Mutations at the Interface of a Helical Minibinder and a DUF433 Domain Protein

The target was a DUF433 domain-containing protein from a Chloroflexota bacterium; DUF marks a domain of unknown function.

Target sequence: MGGPTGHPYIIRNSRMHHGEPTIDGSSITVRTVIERTRLGDTPEQIVEAYPVLTLAQVHDALAYYYDHPGEIEEYIQENREALWRMKQQLDTVVIATLHP

The site lay mainly on two helical stretches of the target. One ran from R31 to L39 and was rich in charge, with R31, R36 and R38 set around E35. The other ran from I76 to L98 and offered a greasy strip, including L83, M86, L90 and V94, flanked by the charged residues R80, K87 and D91. Loop residues from R15 to H18, together with S27 and Y50, bordered the site.

The binder was a 94-residue helical minibinder.

Starting design: MEFEELSEEERKEKIKEIIESLEKLIEKLKALQKIHGDPNMEEFSKLIIEFAKKHPEEAKEIVDIVEEKTEYPTYEEILSVIENQIERLRKELQ

Structure prediction before any mutation:
């Protein structure tokens, strides 16, 4: 399956998602479930968005988060920092175009 | 003379090129969404930077809108922003 996480539907594999805890049988990370919850989605709405998932899997991802909130917050922050770094790169490209 | 007509034709051709590039970007993002389902900002970043090499101002506008609208970008939200930009650009061709 994946590495032992203590949560039956959650695996960790260093070769997938940079080692992020992931719902087994899918490519959906615990981070993604939490991010969608923060956007206001219910577990039912998350399953509608990702039909490969079951409610049991979504609830297990939520339980994983409550057991490991610091870890998941770090993944959330890393994903936001990737977007921030991309914006810095874009600003450099735009400035070079306007200031030859 | 016809400077204004040449400029308008060149402007419309550039707009069509941007639209074509945005459509290709949409196809790549939909492929990532279908395979992963997961909004991976590192993967998105690689695609948007590649697009920005041809269209830096349009890339910046897309990213600014995404950041303004949502704290946690999803592929669904990013695709919606890009689709709205295409629609706006198509109106400029009319």
């Amino acid at each position: 399956m994946g590495g032992p996480t203590g949560h039956p539907y959650i695996i960790r594999n260093s070769r997938m998602h940079h080692g992020e805890p992931t719902i087994d049988g899918s490519s959906i990370t615990v981070r993604t479930v939490i991010e969608r919850t923060r956007l206001g989605d219910t577990p039912e709405q998350i399953v509608e968005a990702y039909p490969v998932l079951t409610l049991a899997q979504v609830h297990d991802a939520l339980a994983y988060y409550y057991d490991h909130p610091g870890e998941i917050e770090e993944y959330i922050q890393e994903n936001r920092e990737a977007l921030w770094r991309m914006k810095q790169q874009l600003d450099t490209v735009v400035i070079a175009t306007l200031h030859p | 003379m016809e400077f204004e007509e040449l400029s308008e034709e060149e402007r419309k051709e550039k707009i069509k090129e941007i639209i074509e590039s945005l459509e290709k970007l949409i196809e790549k993002l939909k492929a990532l969404q279908k395979i992963h389902g997961d909004p991976n900002m590192e993967e998105f970043s690689k695609l948007i930077i590649e697009f920005a090499k041809k269209h830096p101002e349009e890339a910046k506008e897309i990213v600014d809108i995404v950041e303004e609208k949502t704290e946690y970008p999803t592929y669904e939200e990013i695709l919606s922003v890009i689709e709205n930009q295409i629609e706006r650009l198509r109106k400029e061709l009319q």

In the starting model, the binder's second helix lay along the greasy strip: M41 touched N79, A82 and L83, while F44, S45, I48 and I49 all met M86. The third helix added P56 against V94 and T97, V63 against M86 and L90, and two salt bridges, K60 with D91 and E67 with K87. In the loops, D38 paired with R31, E71 paired with R80, and Y72 lay against E35, R38 and L39. No design described here was made or tested in a laboratory; the structures and the binding outcomes alike are computed predictions. Each candidate is compared with the working design, meaning the best design up to that point, which at first was the starting design.

1. Candidate 1 carried two mutations, E42K and Y75S, and was predicted to bind more weakly than the working design, which stayed unchanged. Residue 42, on the binder's second helix, made only a light contact with the target's A82, as glutamate and as lysine alike. Y75, at the start of the fourth helix, had no lasting contact with the target, and neither did its serine replacement. Elsewhere M41 lost its contact with N79 and F44 its contact with M86, while Y72 gained one with R80. Those shifts accompanied the loss, but the pair alone could not show which mutation was responsible.

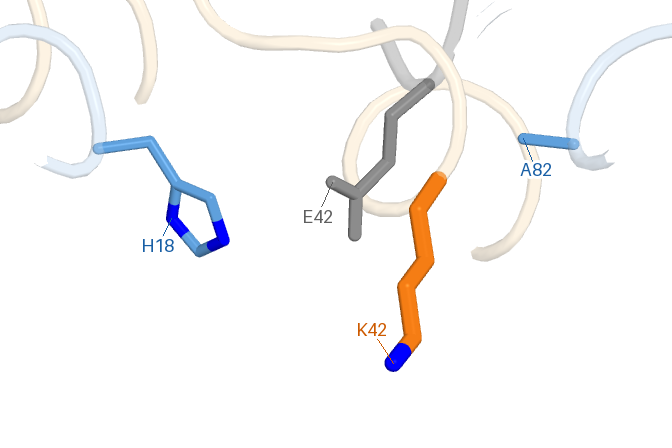
Close-up of E42K, with the old side chain in gray, the new one in orange and the target's H18 and A82 in blue. Each close-up shows one of several predicted models, with close polar atoms joined by dashes; a bond that most other predictions lack is treated as absent in the text.

2. The mutation in candidate 2 was S45L, and it was expected to reduce affinity by a large margin, so it was not kept. The side chain of S45, on the second helix, had formed a hydrogen bond to the backbone of the target's A82 while also touching M86. Leucine kept M86 and reached Q89, but the hydrogen bond was gone. M41 lost its backbone hydrogen bond to N79, and E71 and Y72 lost contacts with R80 and R38. A likely reason is that leucine was too large for this position and could not replace the polar contact.

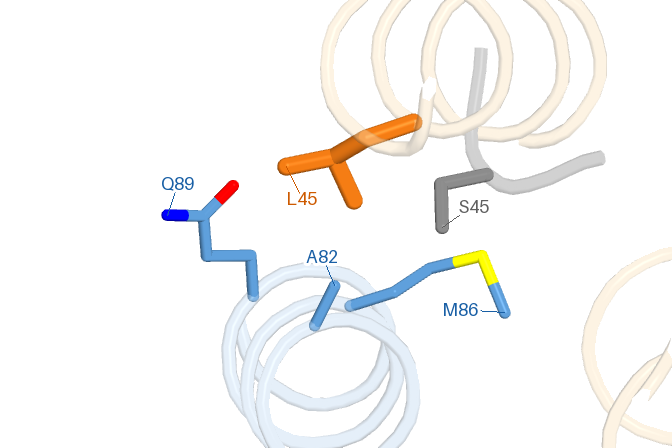
Close-up of S45L with the target's A82, M86 and Q89.

3. Candidate 3 tested E42K by itself, and its predicted affinity was about the same as that of the working design, which was retained. The lysine, like the glutamate before it, met A82 only lightly, so even a reversal of charge had little to act on. Set beside candidate 1, this result suggests that the earlier loss came from Y75S or from the combination, although the direct contacts of residue 75 offered no explanation.

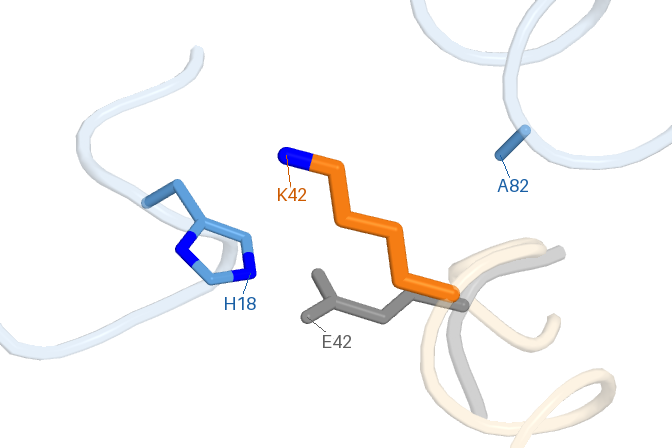
Close-up of E42K alone with the target's H18 and A82.

4. I35F and V63Y were combined in candidate 4, which was predicted to bind much more weakly and was set aside. I35, near the end of the first helix, had made a slight contact with the target's S27; phenylalanine made an equally slight one with M16. On the third helix, V63 had touched M86 and L90, and tyrosine added L83. New backbone hydrogen bonds also appeared, from H36 to H17 and from D38 to S27. More contacts therefore did not mean better predicted binding. The added bulk of two aromatic rings may have been costly, but the two mutations were not separated.

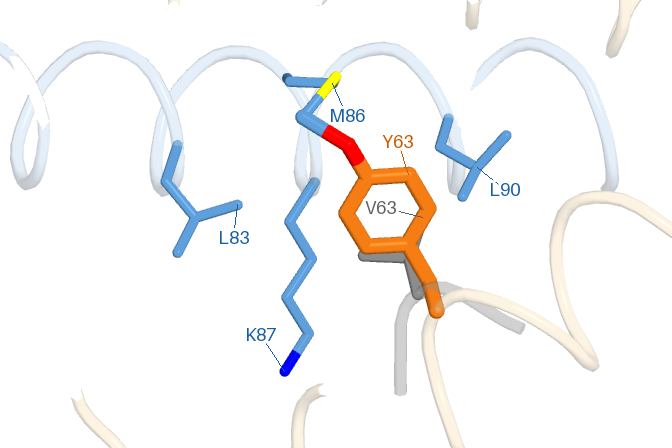
Close-up of V63Y with the target's L83, M86, K87 and L90.

5. With G37L and Y72F together, candidate 5 was expected to lose a great deal of affinity, and the working design stood. G37, in the loop after the first helix, had lightly touched the target's I28 and Y50; Y72, in a later loop, had lain against E35, R38 and L39. The model gave no reliable placement for either new side chain, so the contacts cannot explain the loss or divide it between the leucine and the missing tyrosine hydroxyl.

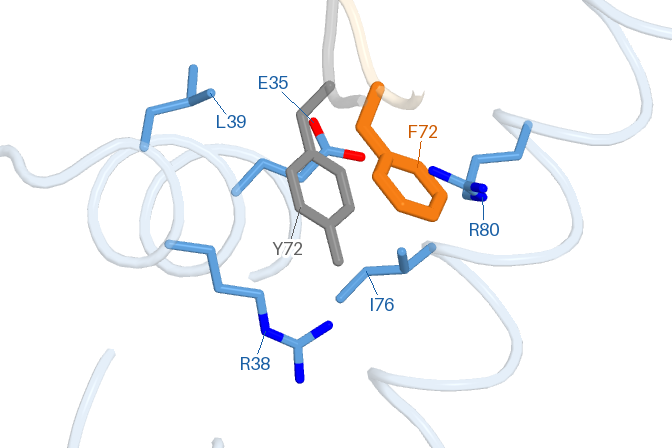
Close-up of Y72F, laid onto the earlier design's pose, with the target's E35, R38, L39, I76 and R80.

6. Candidate 6 bore the single mutation I48K and was predicted to bind far more weakly, so it was dropped. I48, on the second helix, had pressed its greasy side chain against the target's M86. The lysine could not be placed with confidence, and its new contacts are unknown. The plainest inference is that a charged side chain was a poor substitute for a greasy one facing methionine.

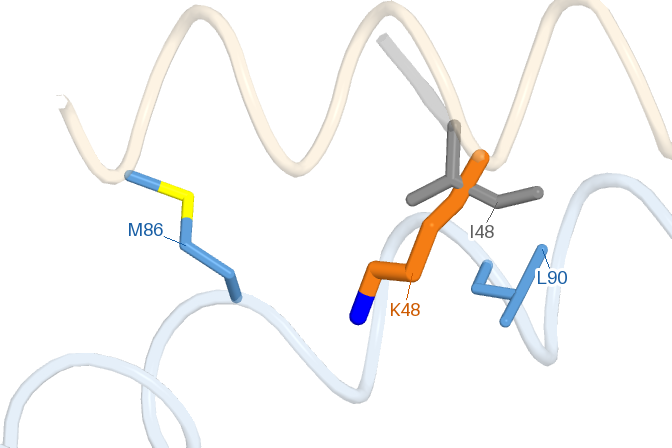
Close-up of I48K with the target's M86 and L90.

7. In candidate 7 the mutations were I35E and E76Q, and the pair was predicted to bind more tightly; it became the new working design. I35 had made a faint contact with S27, and E35 made a similarly faint one with M16. E76, on the fourth helix, had just reached A49, whereas Q76 had no lasting contact with the target. These small changes do not account for the gain. A charged residue may suit the thinly engaged edge at position 35 better than a greasy one, but the two mutations were never tested apart.

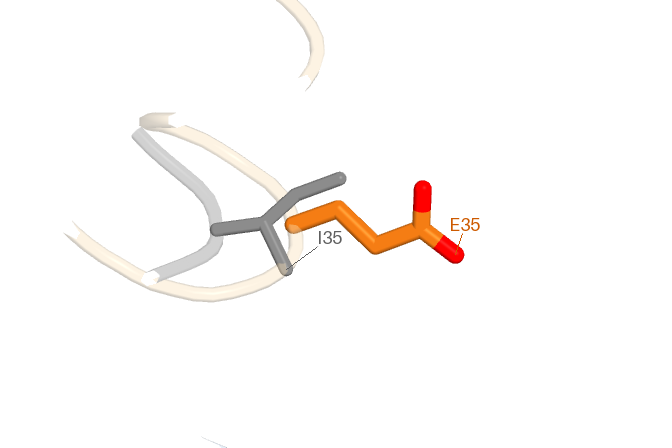
Close-up of I35E, with the old binder laid onto the new pose and no target residue near enough to be drawn.

8. Candidate 8 introduced M41H into this updated design and was expected to reduce affinity, so the mutation was not adopted. M41, on the second helix, had touched the target's N79, A82 and L83, and its backbone had bonded to N79. Histidine kept that backbone bond and added side-chain hydrogen bonds to N79, both to its backbone and to its side chain, but it lost A82. F44 also lost M86, while I49 gained it. The extra polar contacts apparently did not repay the loss of greasy surface.

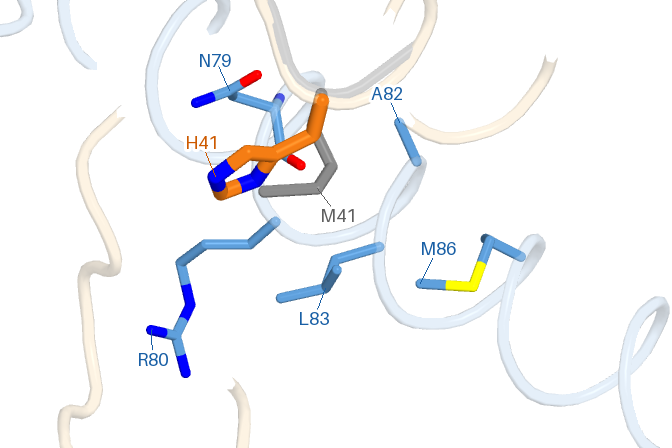
Close-up of M41H with the target's N79, R80, A82, L83 and M86.

9. E42K returned in candidate 9, now in the updated background, and again left predicted affinity essentially unchanged; the working design was kept. The contact with A82 was slight before and after. The repeat supports the view that position 42 had little influence on the interface with either charge.

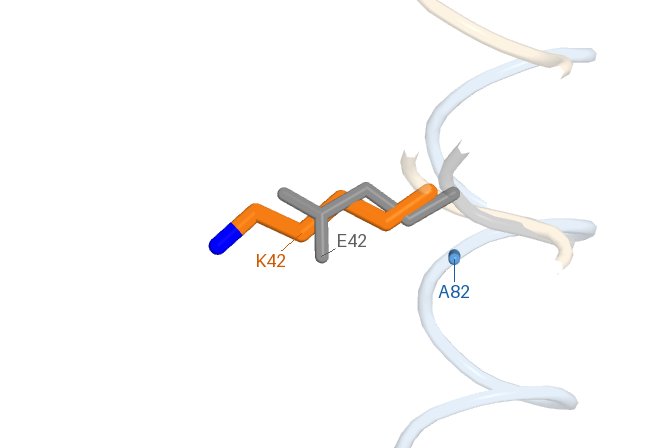
Close-up of E42K in the updated design with the target's A82.

10. Candidate 10 joined I49H to Y72D and was predicted to bind much more weakly, leaving the working design in place. I49, on the second helix, had covered Q89 and L90; histidine only grazed Q89 and V93. Y72 had by now come to span E35, R38, L39 and R80. Aspartate formed a salt bridge with R31 and a hydrogen bond to N79, but it sat near the like charge of E35 and gave up R38, L39 and R80. M41 and E71 also lost backbone hydrogen bonds, to N79 and R80. Losing greasy and aromatic surface probably outweighed the new polar pairings, though the shares of the two mutations remain unknown.

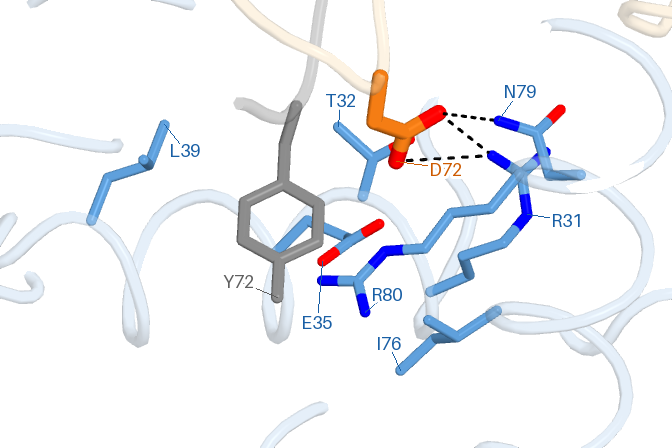
Close-up of Y72D with the target's R31, T32, E35, L39, I76, N79 and R80.

11. The neighboring loop mutations E71I and Y72W made up candidate 11, which was expected to reduce affinity severely and was not carried forward. E71 had held the target's R80 through a salt bridge and a backbone hydrogen bond; isoleucine lost both and turned to E35 and L39. W72 kept E35 and R80 and gained N79 and L83, but lost R38 and L39. A new salt bridge between the binder's E42 and R85 did not rescue the design. The missing charge pair with R80 is a reasonable suspect, although the larger ring at position 72 may also have contributed.

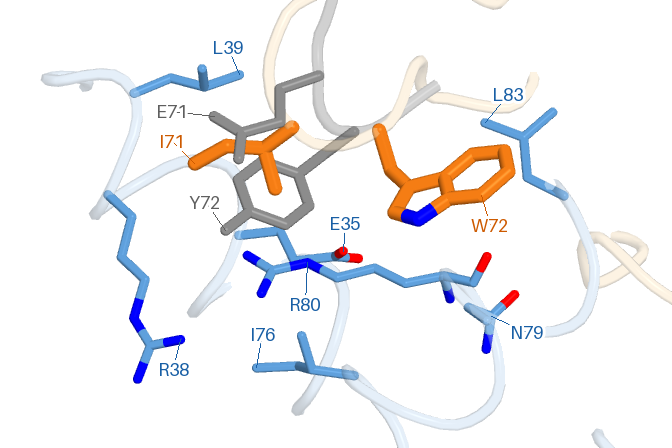
Close-up of Y72W and E71I with the target's E35, R38, L39, I76, N79, R80 and L83.

12. Candidate 12 shortened an acidic side chain through E43D and was predicted to bind more tightly; it replaced the working design. E43, on the second helix, had formed a hydrogen bond to the target's H18 and lain against it. D43 kept the hydrogen bond with less surface contact. As the only mutation, E43D can be credited with the gain, but the contacts do not show why the shorter acid did better.

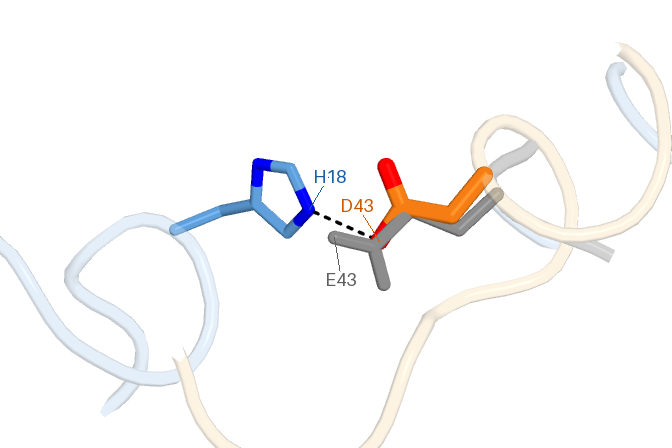
Close-up of E43D with the target's H18.

13. D38M, the sole mutation in candidate 13, was expected to reduce affinity greatly, and the working design remained. D38, in the loop after the first helix, was now hydrogen-bonded to the target's S27. Methionine lay instead against T32, E35 and R36, with a backbone hydrogen bond to T32. P39 gained backbone bonds to R31 and N79, but H36 lost its hydrogen bonds to R15 and H17, and Y72 lost R80. A greasy side chain was probably a poor match for these polar and charged surroundings.

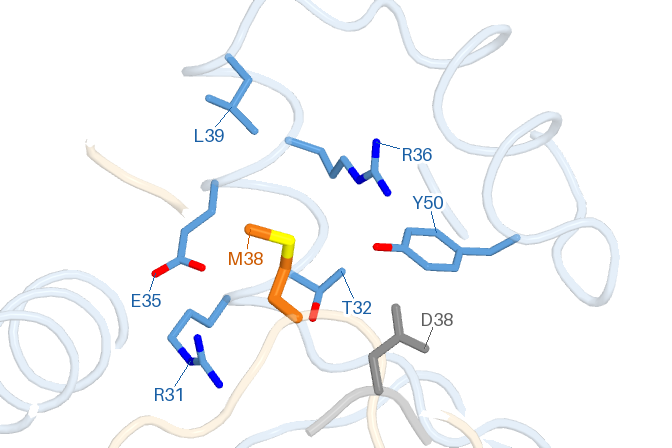
Close-up of D38M, with the old binder laid onto the new pose and the target's R31, T32, E35, R36, L39 and Y50.

14. Candidate 14 isolated position 72 with Y72Q and was predicted to bind more weakly, so tyrosine stayed. The glutamine touched only E35, where the tyrosine had also covered R38, L39 and R80. E71 lost its contact and salt bridge with R80 as well. Without the aromatic ring, the side chain probably offered too little surface to hold this part of the target.

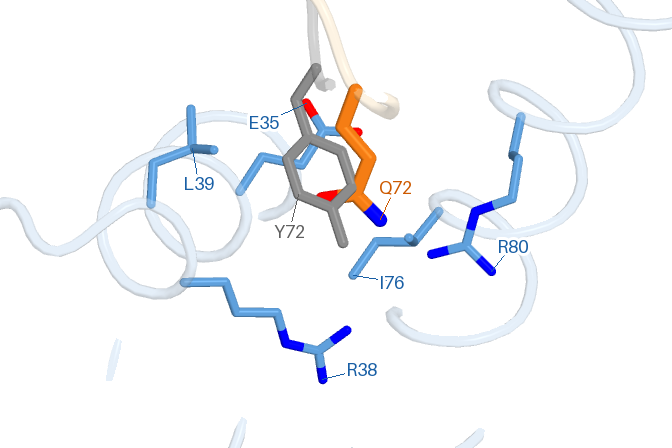
Close-up of Y72Q with the target's E35, R38, L39, I76 and R80.

15. T70S, alone in candidate 15, was predicted to make no real difference, and the working design was left as it was. Both residues, in the loop before E71, met the target's L39 only lightly. Removing one methyl group from so slight a contact would be expected to matter little.

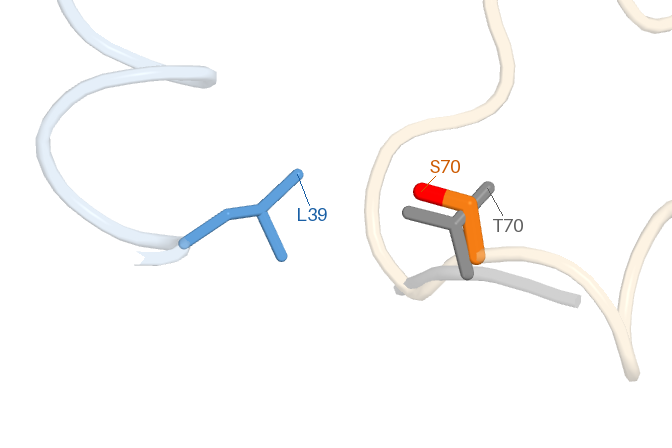
Close-up of T70S with the target's L39.

16. Candidate 16 changed the recently introduced aspartate through D43N and was expected to reduce affinity; D43 was retained. Asparagine is close to aspartate in size, and it preserved the hydrogen bond to the target's H18. What it lacked was the negative charge, which may have favored the acid beside a histidine able to carry positive charge.

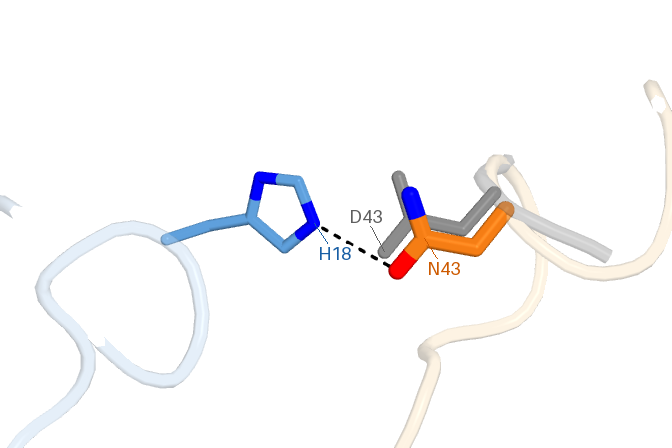
Close-up of D43N with the target's H18.

17. H36Q and Y75S came together in candidate 17, which was predicted to bind more weakly and was rejected. H36, at the end of the first helix, had used its side chain to bond to the backbone of the target's R15 and its own backbone to bond to that of H17. Glutamine kept only the second bond, and D38 lost its hydrogen bond to S27. These losses fit the result, but Y75S, again without direct contact, may have played a part.

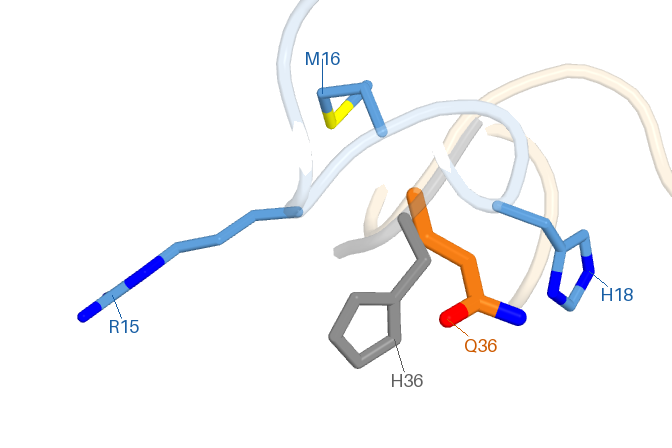
Close-up of H36Q with the target's R15, M16 and H18.

18. For candidate 18, which carried I48V, predicted affinity was nearly unchanged, and isoleucine remained in the working design. Valine still met the target's M86 and also touched L90. V63 gained a contact with K87, while P73 lost one with L83. Both residues are greasy and similar in shape, which probably explains why the exchange was tolerated.

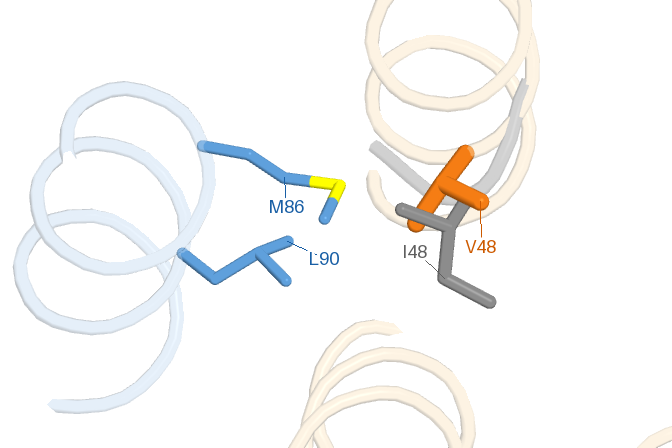
Close-up of I48V with the target's M86 and L90.

19. Candidate 19 paired N40D with Y75S and was predicted to bind far more weakly, so neither mutation was kept. N40, in the loop leading into the second helix, had formed a hydrogen bond to the target's H18 and lain against it. Aspartate lost that contact and sat near the like charge of the target's E20; P73 also lost L83. Charge repulsion may have contributed, but the accompanying Y75S prevents a firm assignment.

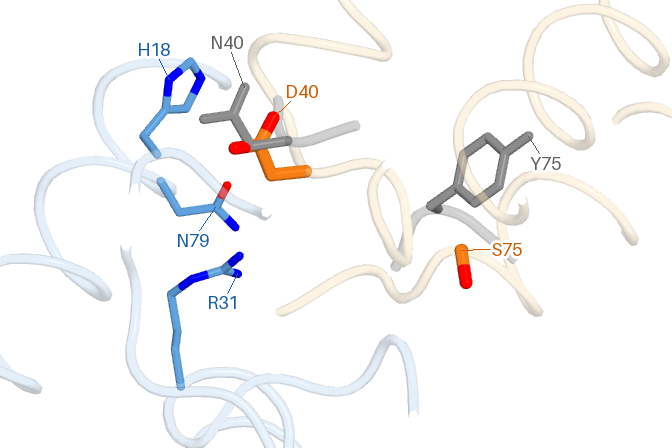
Close-up of N40D and Y75S with the target's H18, R31 and N79.

The best design overall was therefore the one established by candidate 12. It differed from the starting design by I35E, E43D and E76Q, and it was predicted to bind far more tightly.

Final design: MEFEELSEEERKEKIKEIIESLEKLIEKLKALQKEHGDPNMEDFSKLIIEFAKKHPEEAKEIVDIVEEKTEYPTYQEILSVIENQIERLRKELQ

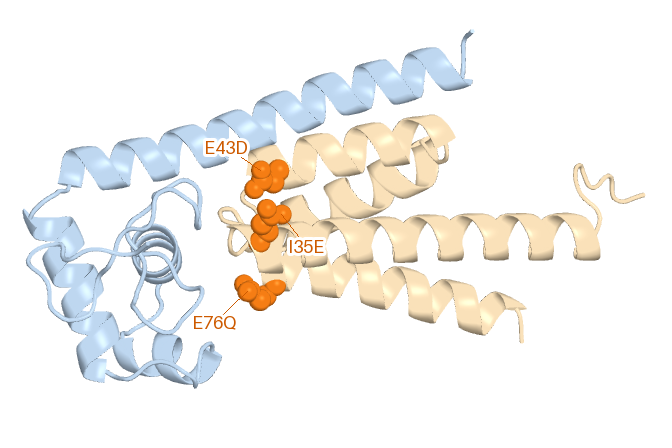
The whole final complex, with the target in pale blue, the binder in pale orange and the side chains that differ from the start shown as orange spheres.

What this target wants from a binder, as far as the predictions show, is a greasy helix face framed by well-placed polar groups. Along the second helix, the predictions favored isoleucine or valine at position 48 against M86, and methionine at 41 over A82 and L83. Lysine at 48 and histidine at 41 were both unfavorable. Position 45 favored a small serine over leucine. Isoleucine at 49 and valine at 63 also seemed well suited to the strip around M86 and L90, but their replacements were tested only alongside other mutations.

Near H18, a short acid at position 43 was favored over both glutamate and asparagine. Asparagine at 40 and histidine at 36 supplied further polar contacts with the target's loop, though the evidence for each was clouded by Y75S. Aspartate at 38 was strongly favored over methionine.

Tyrosine at 72 was the best residue tried against E35, R38, L39 and R80. Glutamine was worse by itself, while phenylalanine, aspartate and tryptophan failed to improve the prediction in combinations. Glutamate at 71 suited R80, with the caution that its only replacement was paired with Y72W. The salt bridges from K60 to D91 and from E67 to K87 were present in the final model but never tested.

Positions 42 and 70 tolerated the changes tried, as expected of residues that hardly met the target. Light contact was not a guarantee of tolerance, however: Y75S appeared only in weaker combinations, and I35E with E76Q improved the prediction without a clear cause in the contacts. The predictions advise against placing charge on the M86 strip, bulk at position 45 or a greasy side chain at 38, and against counting new contacts as gains without asking what was lost to make them.